User: The target is an NB-ARC and TPR domain protein from Lasallia pustulata, possibly a single domain of it: MAEAEAMYRRALEGSEKAWGPEHTSTLDTVDNLGNLYNNQGKMAEAEAMYRRALEGYEKAWGPEHTSTLDTINKLGVLYADQGKMAEAEAMYRRALEGYEKAWGPR

The starting binder is a nanobody: QLQLVESGGGLVQAGGSLRLSCTASGFSFRMGWFRQGPGKEREFVASIDWVRGDTYYADSVKGRFTISRDNAKNTLYLQMNSLKSEDTAVYYCAAGRMVVFLPPELEGIYDYWGKGTRVTVSS

Predicted starting complex, target first:
């Protein structure tokens, strides 16, 4: 896990230099760091990474793109693990409604 | 990481009732029941989603089985009424943590599975 974190942090630094902090390739690395922190139980750090990815994906592709919705979905799970059930419900509802709009009821 | 433990299975006469429980070690958006009868492939029984409370049932159990959940206890229930011999199976609890816009009968959308509880319906 420490080796994976070091790898992702180096990749993040490289992506930021090459493409900038809001490029989607950079945001994919931010998302991966979020996943790693979540697996480590580092909920505050995971949340920070997912919020950064969400903001960037919303700017790049809009609130209903699959990358945006997938990040919202992950925030829902994270809030539920934190016991923040109102926040979790809001994220799940937003993800559900977004997926329905993109692909229909089923 | 997420653990699901079923209970409540047993032997019951045709026409009888049984209530299955599944205690989860954490929260999940979607929970459901699947079953595998002797010599058969595992099949969908019922599912329930959290946000809107949507429930889905296989045609073979609709009207006889009721799925519900108690989110405060992280517990899923299946009330089985009017049991038939064809309901004999091992019943599995399953959970999907994330919202997935796919049919609830697809096994692949459920990330976590219990070990099952056996239900035998005698004629």
């Amino acid at each position: 896990m420490a080796e994976a974190e070091a790898m992702y942090r180096r990749a993040l630094e490289g992506s930021e230099k090459a493409w900038g902090p809001e490029h989607t390739s950079t945001l994919d690395t931010v998302d991966n760091l979020g996943n790693l922190y979540n697996n480590q139980g580092k909920m505050a750090e995971a949340e920070a990474m997912y919020r950064r990815a969400l903001e960037g994906y919303e700017k790049a592709w809009g609130p209903e793109h699959t990358s945006t919705l997938d990040t919202i979905n992950k925030l829902g799970v994270l809030y539920a693990d934190q016991g923040k059930m109102a926040e979790a419900e809001a994220m799940y509802r937003r993800a559900l409604e977004g997926y329905e709009k993109a692909w229909g009821p089923r | 990481q997420l653990q699901l433990v079923e209970s409540g299975g047993g032997l019951v006469q045709a026409g009888g009732s049984l209530r299955l429980s599944c205690t989860a070690s954490g929260f999940s958006f979607r929970m459901g029941w699947f079953r595998q009868g002797p010599g058969k492939e595992r099949e969908f029984v019922a599912s329930i989603d959290w946000v809107r409370g949507d429930t889905y049932y296989a045609d073979s159990v609709k009207g006889r089985f009721t799925i519900s959940r108690d989110n405060a206890k992280n517990t899923l229930y299946l009330q089985m009424n009017s049991l038939k011999s064809e309901d004999t199976a091992v019943y599995y609890c399953a959970a999907g943590r994330m919202v997935v816009f796919l049919p609830p009968e697809l096994e692949g959308i459920y990330d976590y599975w219990g070990k099952g509880t056996r239900v035998t319906v005698s004629s």

Where do they meet?

Advisor: On a largely helical face of the target. Numbering sequentially along each chain, binder F27, F29, W50, V51 and V99 surround target Y92, while binder R52 and R97 form salt bridges with target E100 and D81, respectively. Nothing here is measured; all structures and binding effects are model predictions.

User: Characterise the binding outcome of F101P.

Advisor: Improved binding is predicted. Binder F101 lies against target Y99, E100 and the stretch from W103 to R106; proline touches only Y99 and W103. Its ring may compensate by stiffening the loop. This mutant becomes the working design.

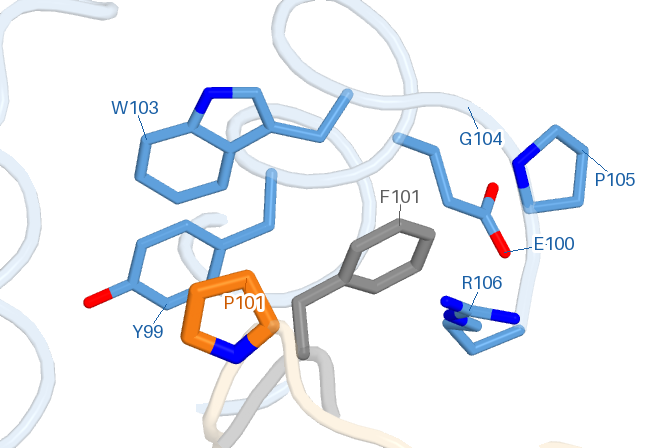
F101P beside target Y99, E100 and W103 to R106, with the old side chain gray, the new one orange and target residues blue. These views use one predicted model apiece and draw its polar contacts as dashes; some don't hold up in repeat predictions, and the text doesn't count them.

User: Would V100T make binding worse or better?

Advisor: Better, by prediction, so it is kept. Valine only grazes target Y99, whereas threonine makes a backbone hydrogen bond with target R106. A polar side chain may suit this lightly engaged position.

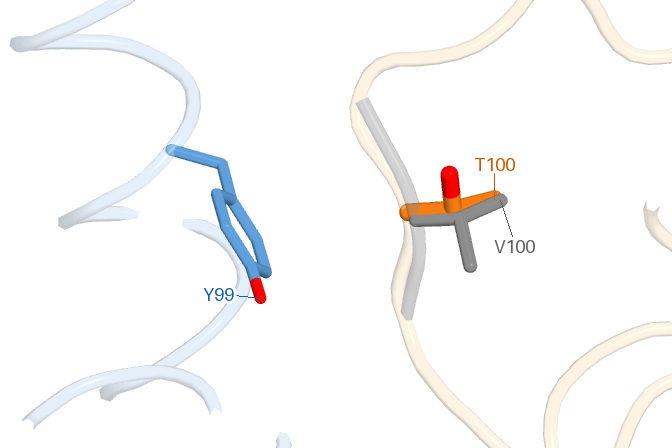
V100T near target Y99.

User: Does V51D weaken or strengthen the grip?

Advisor: It weakens the predicted grip. Aspartate trades contact with target R93 for L96 and a salt bridge to R106. Binder F29 loses target Y92, and binder W50 loses target M85 and A88, suggesting that the charge disturbs nearby hydrophobic packing.

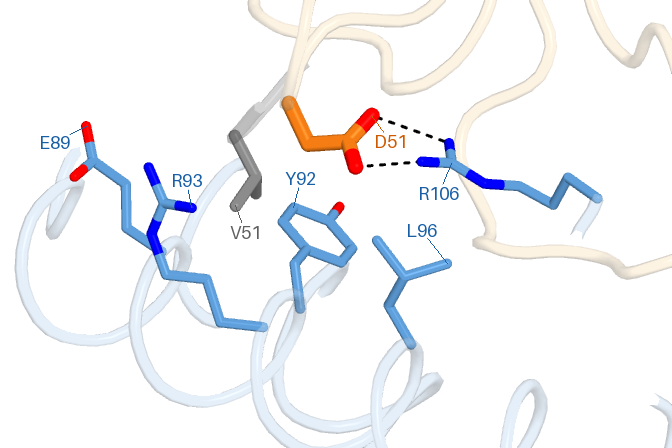
V51D among target Y92, R93, L96 and R106.

User: Is complex formation favoured or disfavoured by R30E?

Advisor: Neither, in the model, so R30 stays. Glutamate turns a like-charge encounter with target R106 into a salt bridge, but other binder residues lose contacts with target K74, V77 and Y92, possibly offsetting that.

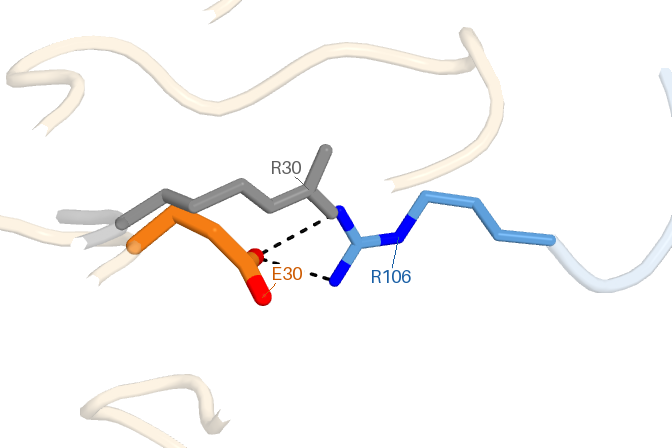
R30E beside target R106.

User: Which binds more tightly, the T100D mutant or the working design?

Advisor: They are predicted to be about equivalent, and T100 stays. Aspartate gives up the backbone hydrogen bond with target R106 and finds no lasting partner. Threonine's advantage over valine may therefore owe more to polarity than to that bond.

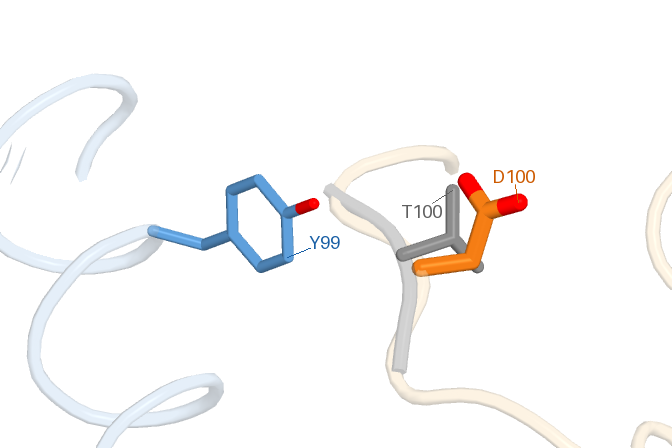
T100D near target Y99.

User: What is the binding outcome of P104G?

Advisor: Impaired binding is predicted. Proline only brushes target R106, and glycine makes no stable contact. So small a contact change explains little; glycine may loosen the loop.

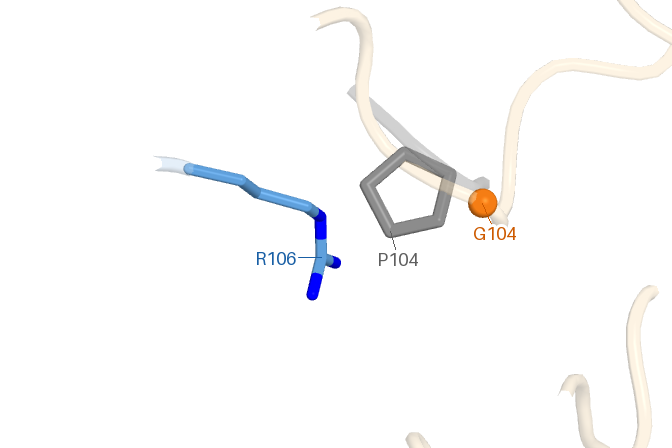
P104G near target R106.

User: Would the binder be worse or better with M98Y?

Advisor: Neither, as modelled. Tyrosine keeps methionine's contacts with target N73 and K74 and also reaches V77, without evident benefit. M98 stays.

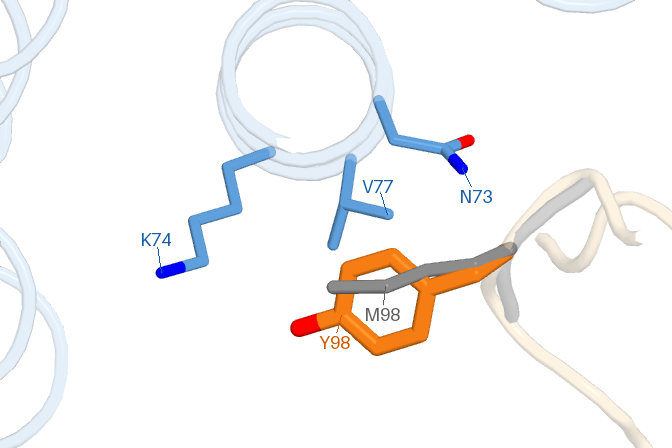
M98Y beside target N73, K74 and V77.

User: Does P101A loosen or tighten the hold?

Advisor: It is expected to loosen it. Alanine keeps target W103 but loses Y99, and binder F27 slips off target A80. Alanine probably offers too little surface or rigidity to replace proline.

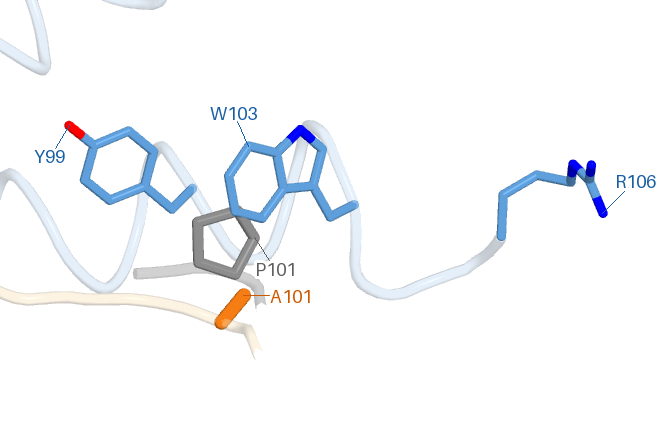
P101A with target Y99, W103 and R106.

User: Does V99E favour or disfavour the complex?

Advisor: It disfavours it in the prediction. Glutamate preserves the backbone hydrogen bond with target N73 and adds a salt bridge to R106, but loses Y92. Charge seems ill suited to the patch formed by target A95, L96 and Y99.

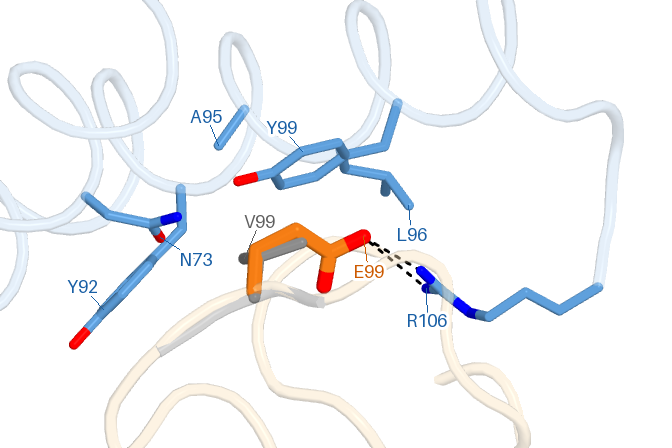
V99E among target N73, Y92, A95, L96, Y99 and R106.

User: Compare F27Y+P104Y with the working design: which binds more tightly?

Advisor: The working design, by prediction. Binder F27 rests on target A80, M85 and Y92, whereas Y27 retains only M85. Binder Y104 settles against target R106, which proline only skims. The lost packing at 27 is a plausible cause, but neither mutation is tested alone.

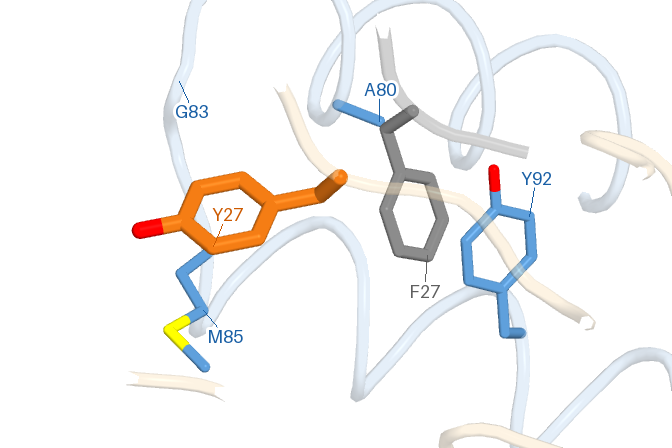
F27Y with target A80, M85 and Y92.

User: Characterise the effect of R30D.

Advisor: Predicted binding is essentially unchanged, so R30 stays. Like glutamate, aspartate replaces repulsion from target R106 with a salt bridge. That pairing seems worth little, perhaps because water competes for both charges.

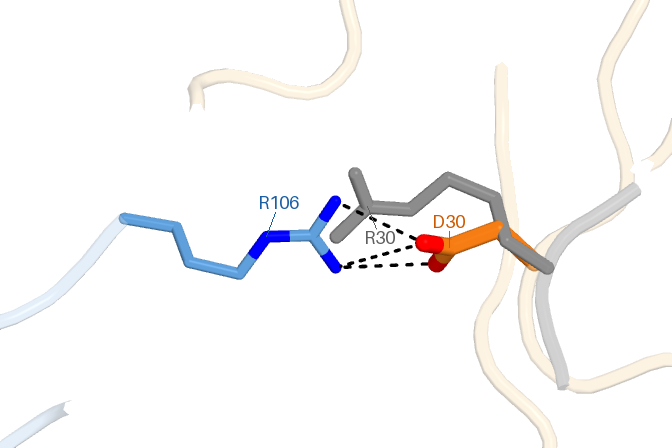
R30D beside target R106.

User: Would F29A make this a worse binder or a better one?

Advisor: A better one, the model predicts, and A29 joins the working design. Alanine still touches target Y92, and binder V51 now reaches it too, although contacts with target A88 and K74 are lost elsewhere. A smaller side chain may let its neighbours settle around Y92.

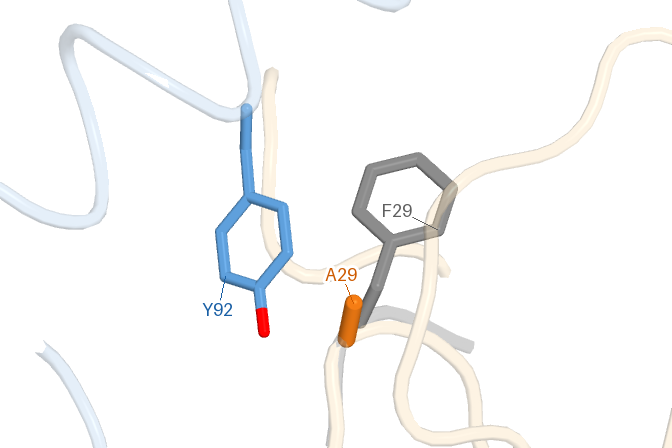
F29A beside target Y92.

User: Is the grip weakened or strengthened by A29D?

Advisor: Greatly weakened, by prediction. Alanine sits against target Y92, but the mutant cannot be placed reliably, so its contacts are unknown. Burying a charge against that ring would probably be costly.

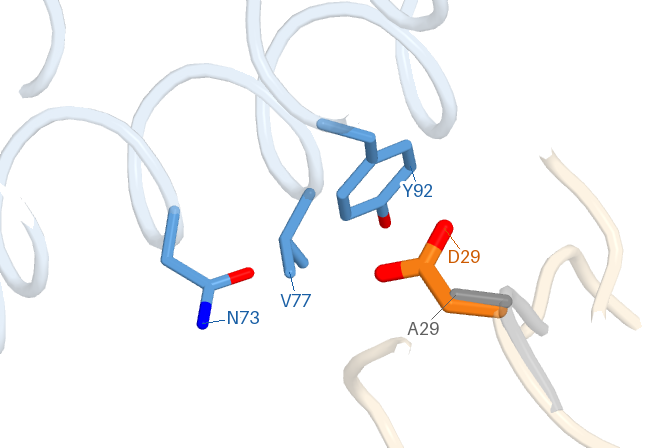
A29D laid onto the earlier design's pose, with target N73, V77 and Y92.

User: With A29 in place, is complex formation favoured or disfavoured by M98Y?

Advisor: Neither; modelled formation is about the same. Methionine now touches only target N73, and tyrosine adds K74 and V77, again without earning a place.

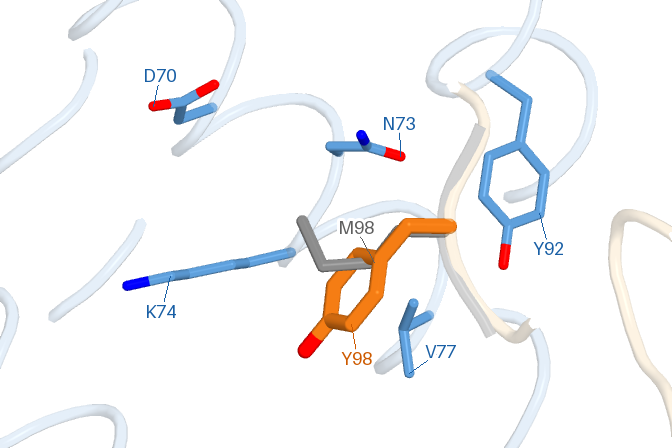
M98Y among target D70, N73, K74, V77 and Y92.

User: Which holds the target more tightly, G96L+P101L or the working design?

Advisor: The double mutant is predicted to, and both mutations carry forward. Binder position 96 has no persistent target contact before or after. Binder L101 keeps target Y99 and exchanges W103 for E100, while binder V99 loses target Y99. Either leucine could be responsible, through loop shape or packing; their effects cannot be separated.

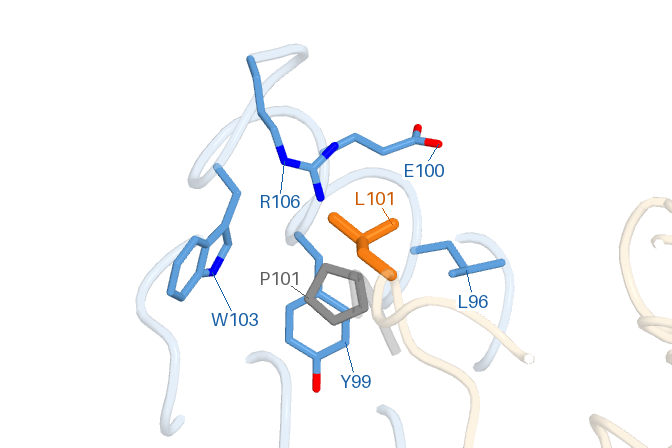
P101L with target L96, Y99, E100 and W103.

User: How does binding fare with M98L?

Advisor: About unchanged, as computed, so M98 remains. Leucine extends contact from target N73 to K74 and V77, as tyrosine does. Covering more of this patch appears to add little.

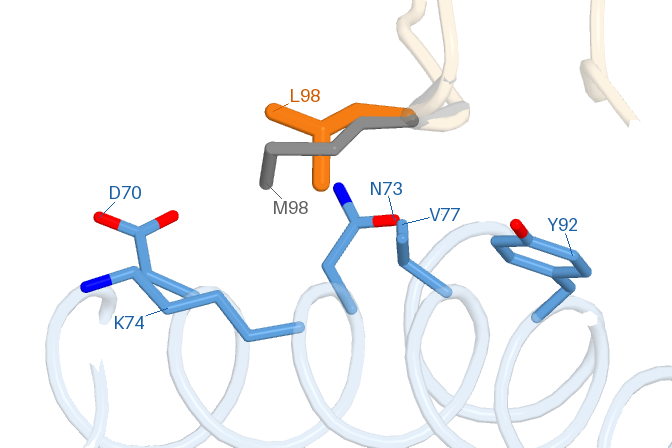
M98L among target D70, N73, K74, V77 and Y92.

User: Would A29I leave binding worse or better?

Advisor: Worse, in the prediction. Isoleucine touches target Y92 just as alanine does, and binder V99 and L101 even gain contacts. The contacts do not explain the drop, though it fits a preference for a small residue at 29.

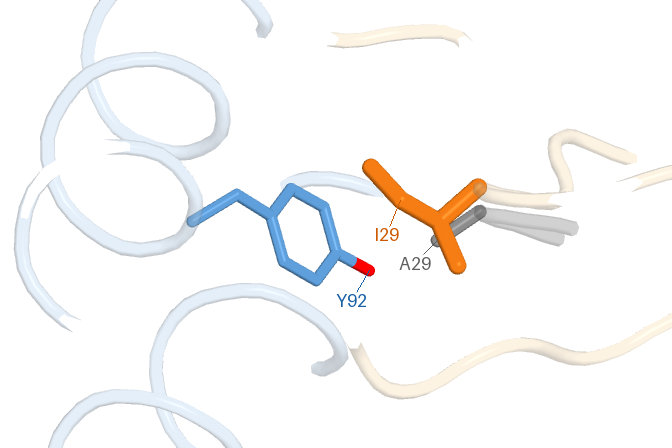
A29I beside target Y92.

User: Does V51D weaken or strengthen the grip of the current working design?

Advisor: It again weakens the modelled grip. Valine lies against target Y92, R93 and L96, with a backbone hydrogen bond to R93; aspartate keeps only target L96. Binder A29 also loses target Y92, and binder W50 loses target M85, suggesting that this cluster needs a nonpolar residue at 51.

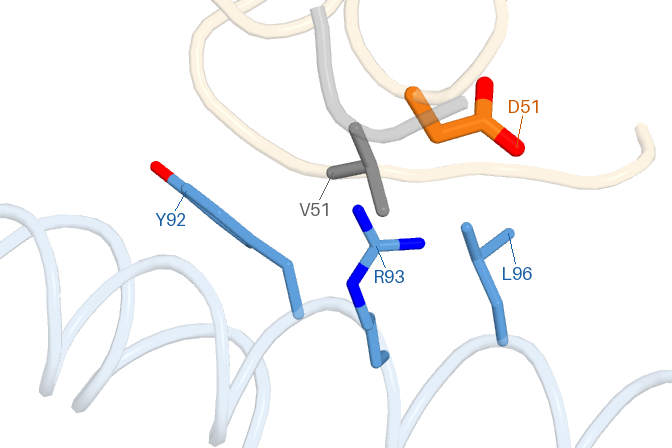
V51D with target Y92, R93 and L96.

User: Which design is best overall?

Advisor: The one carrying F29A+G96L+V100T+F101L, which has a confidently modelled interface and is predicted to bind far better than the start: QLQLVESGGGLVQAGGSLRLSCTASGFSARMGWFRQGPGKEREFVASIDWVRGDTYYADSVKGRFTISRDNAKNTLYLQMNSLKSEDTAVYYCAALRMVTLLPPELEGIYDYWGKGTRVTVSS

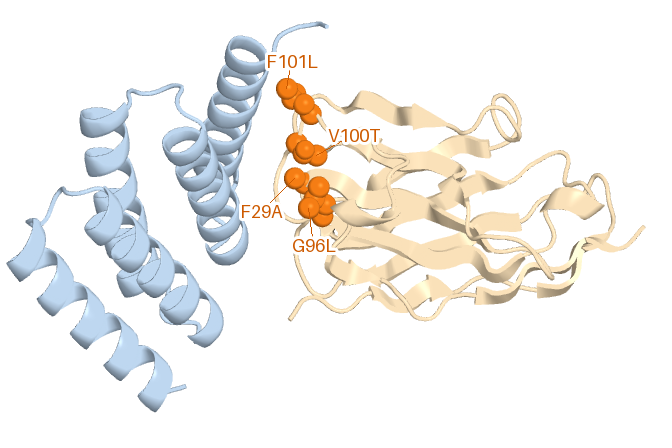
The final complex, with the target pale blue, the binder pale orange and side chains that differ from the start as orange spheres.

User: What does this target want from a binder?

Advisor: The predictions favour nonpolar packing around target Y92: aromatic binder F27 and W50, small A29, and valines at 51 and 99. Binder R52 and R97 supply salt bridges to target E100 and D81, though they and W50 are never varied. In the binder's long loop, the predictions prefer a polar residue at 100, proline at 104, and either proline at 101 or, better, leucines at both 96 and 101.

They argue against acidic residues at binder 29, 51 and 99, bulk at 29, alanine at 101 and glycine at 104. Extra contacts from binder 98, or a salt bridge from binder 30 to target R106, bring no clear predicted gain.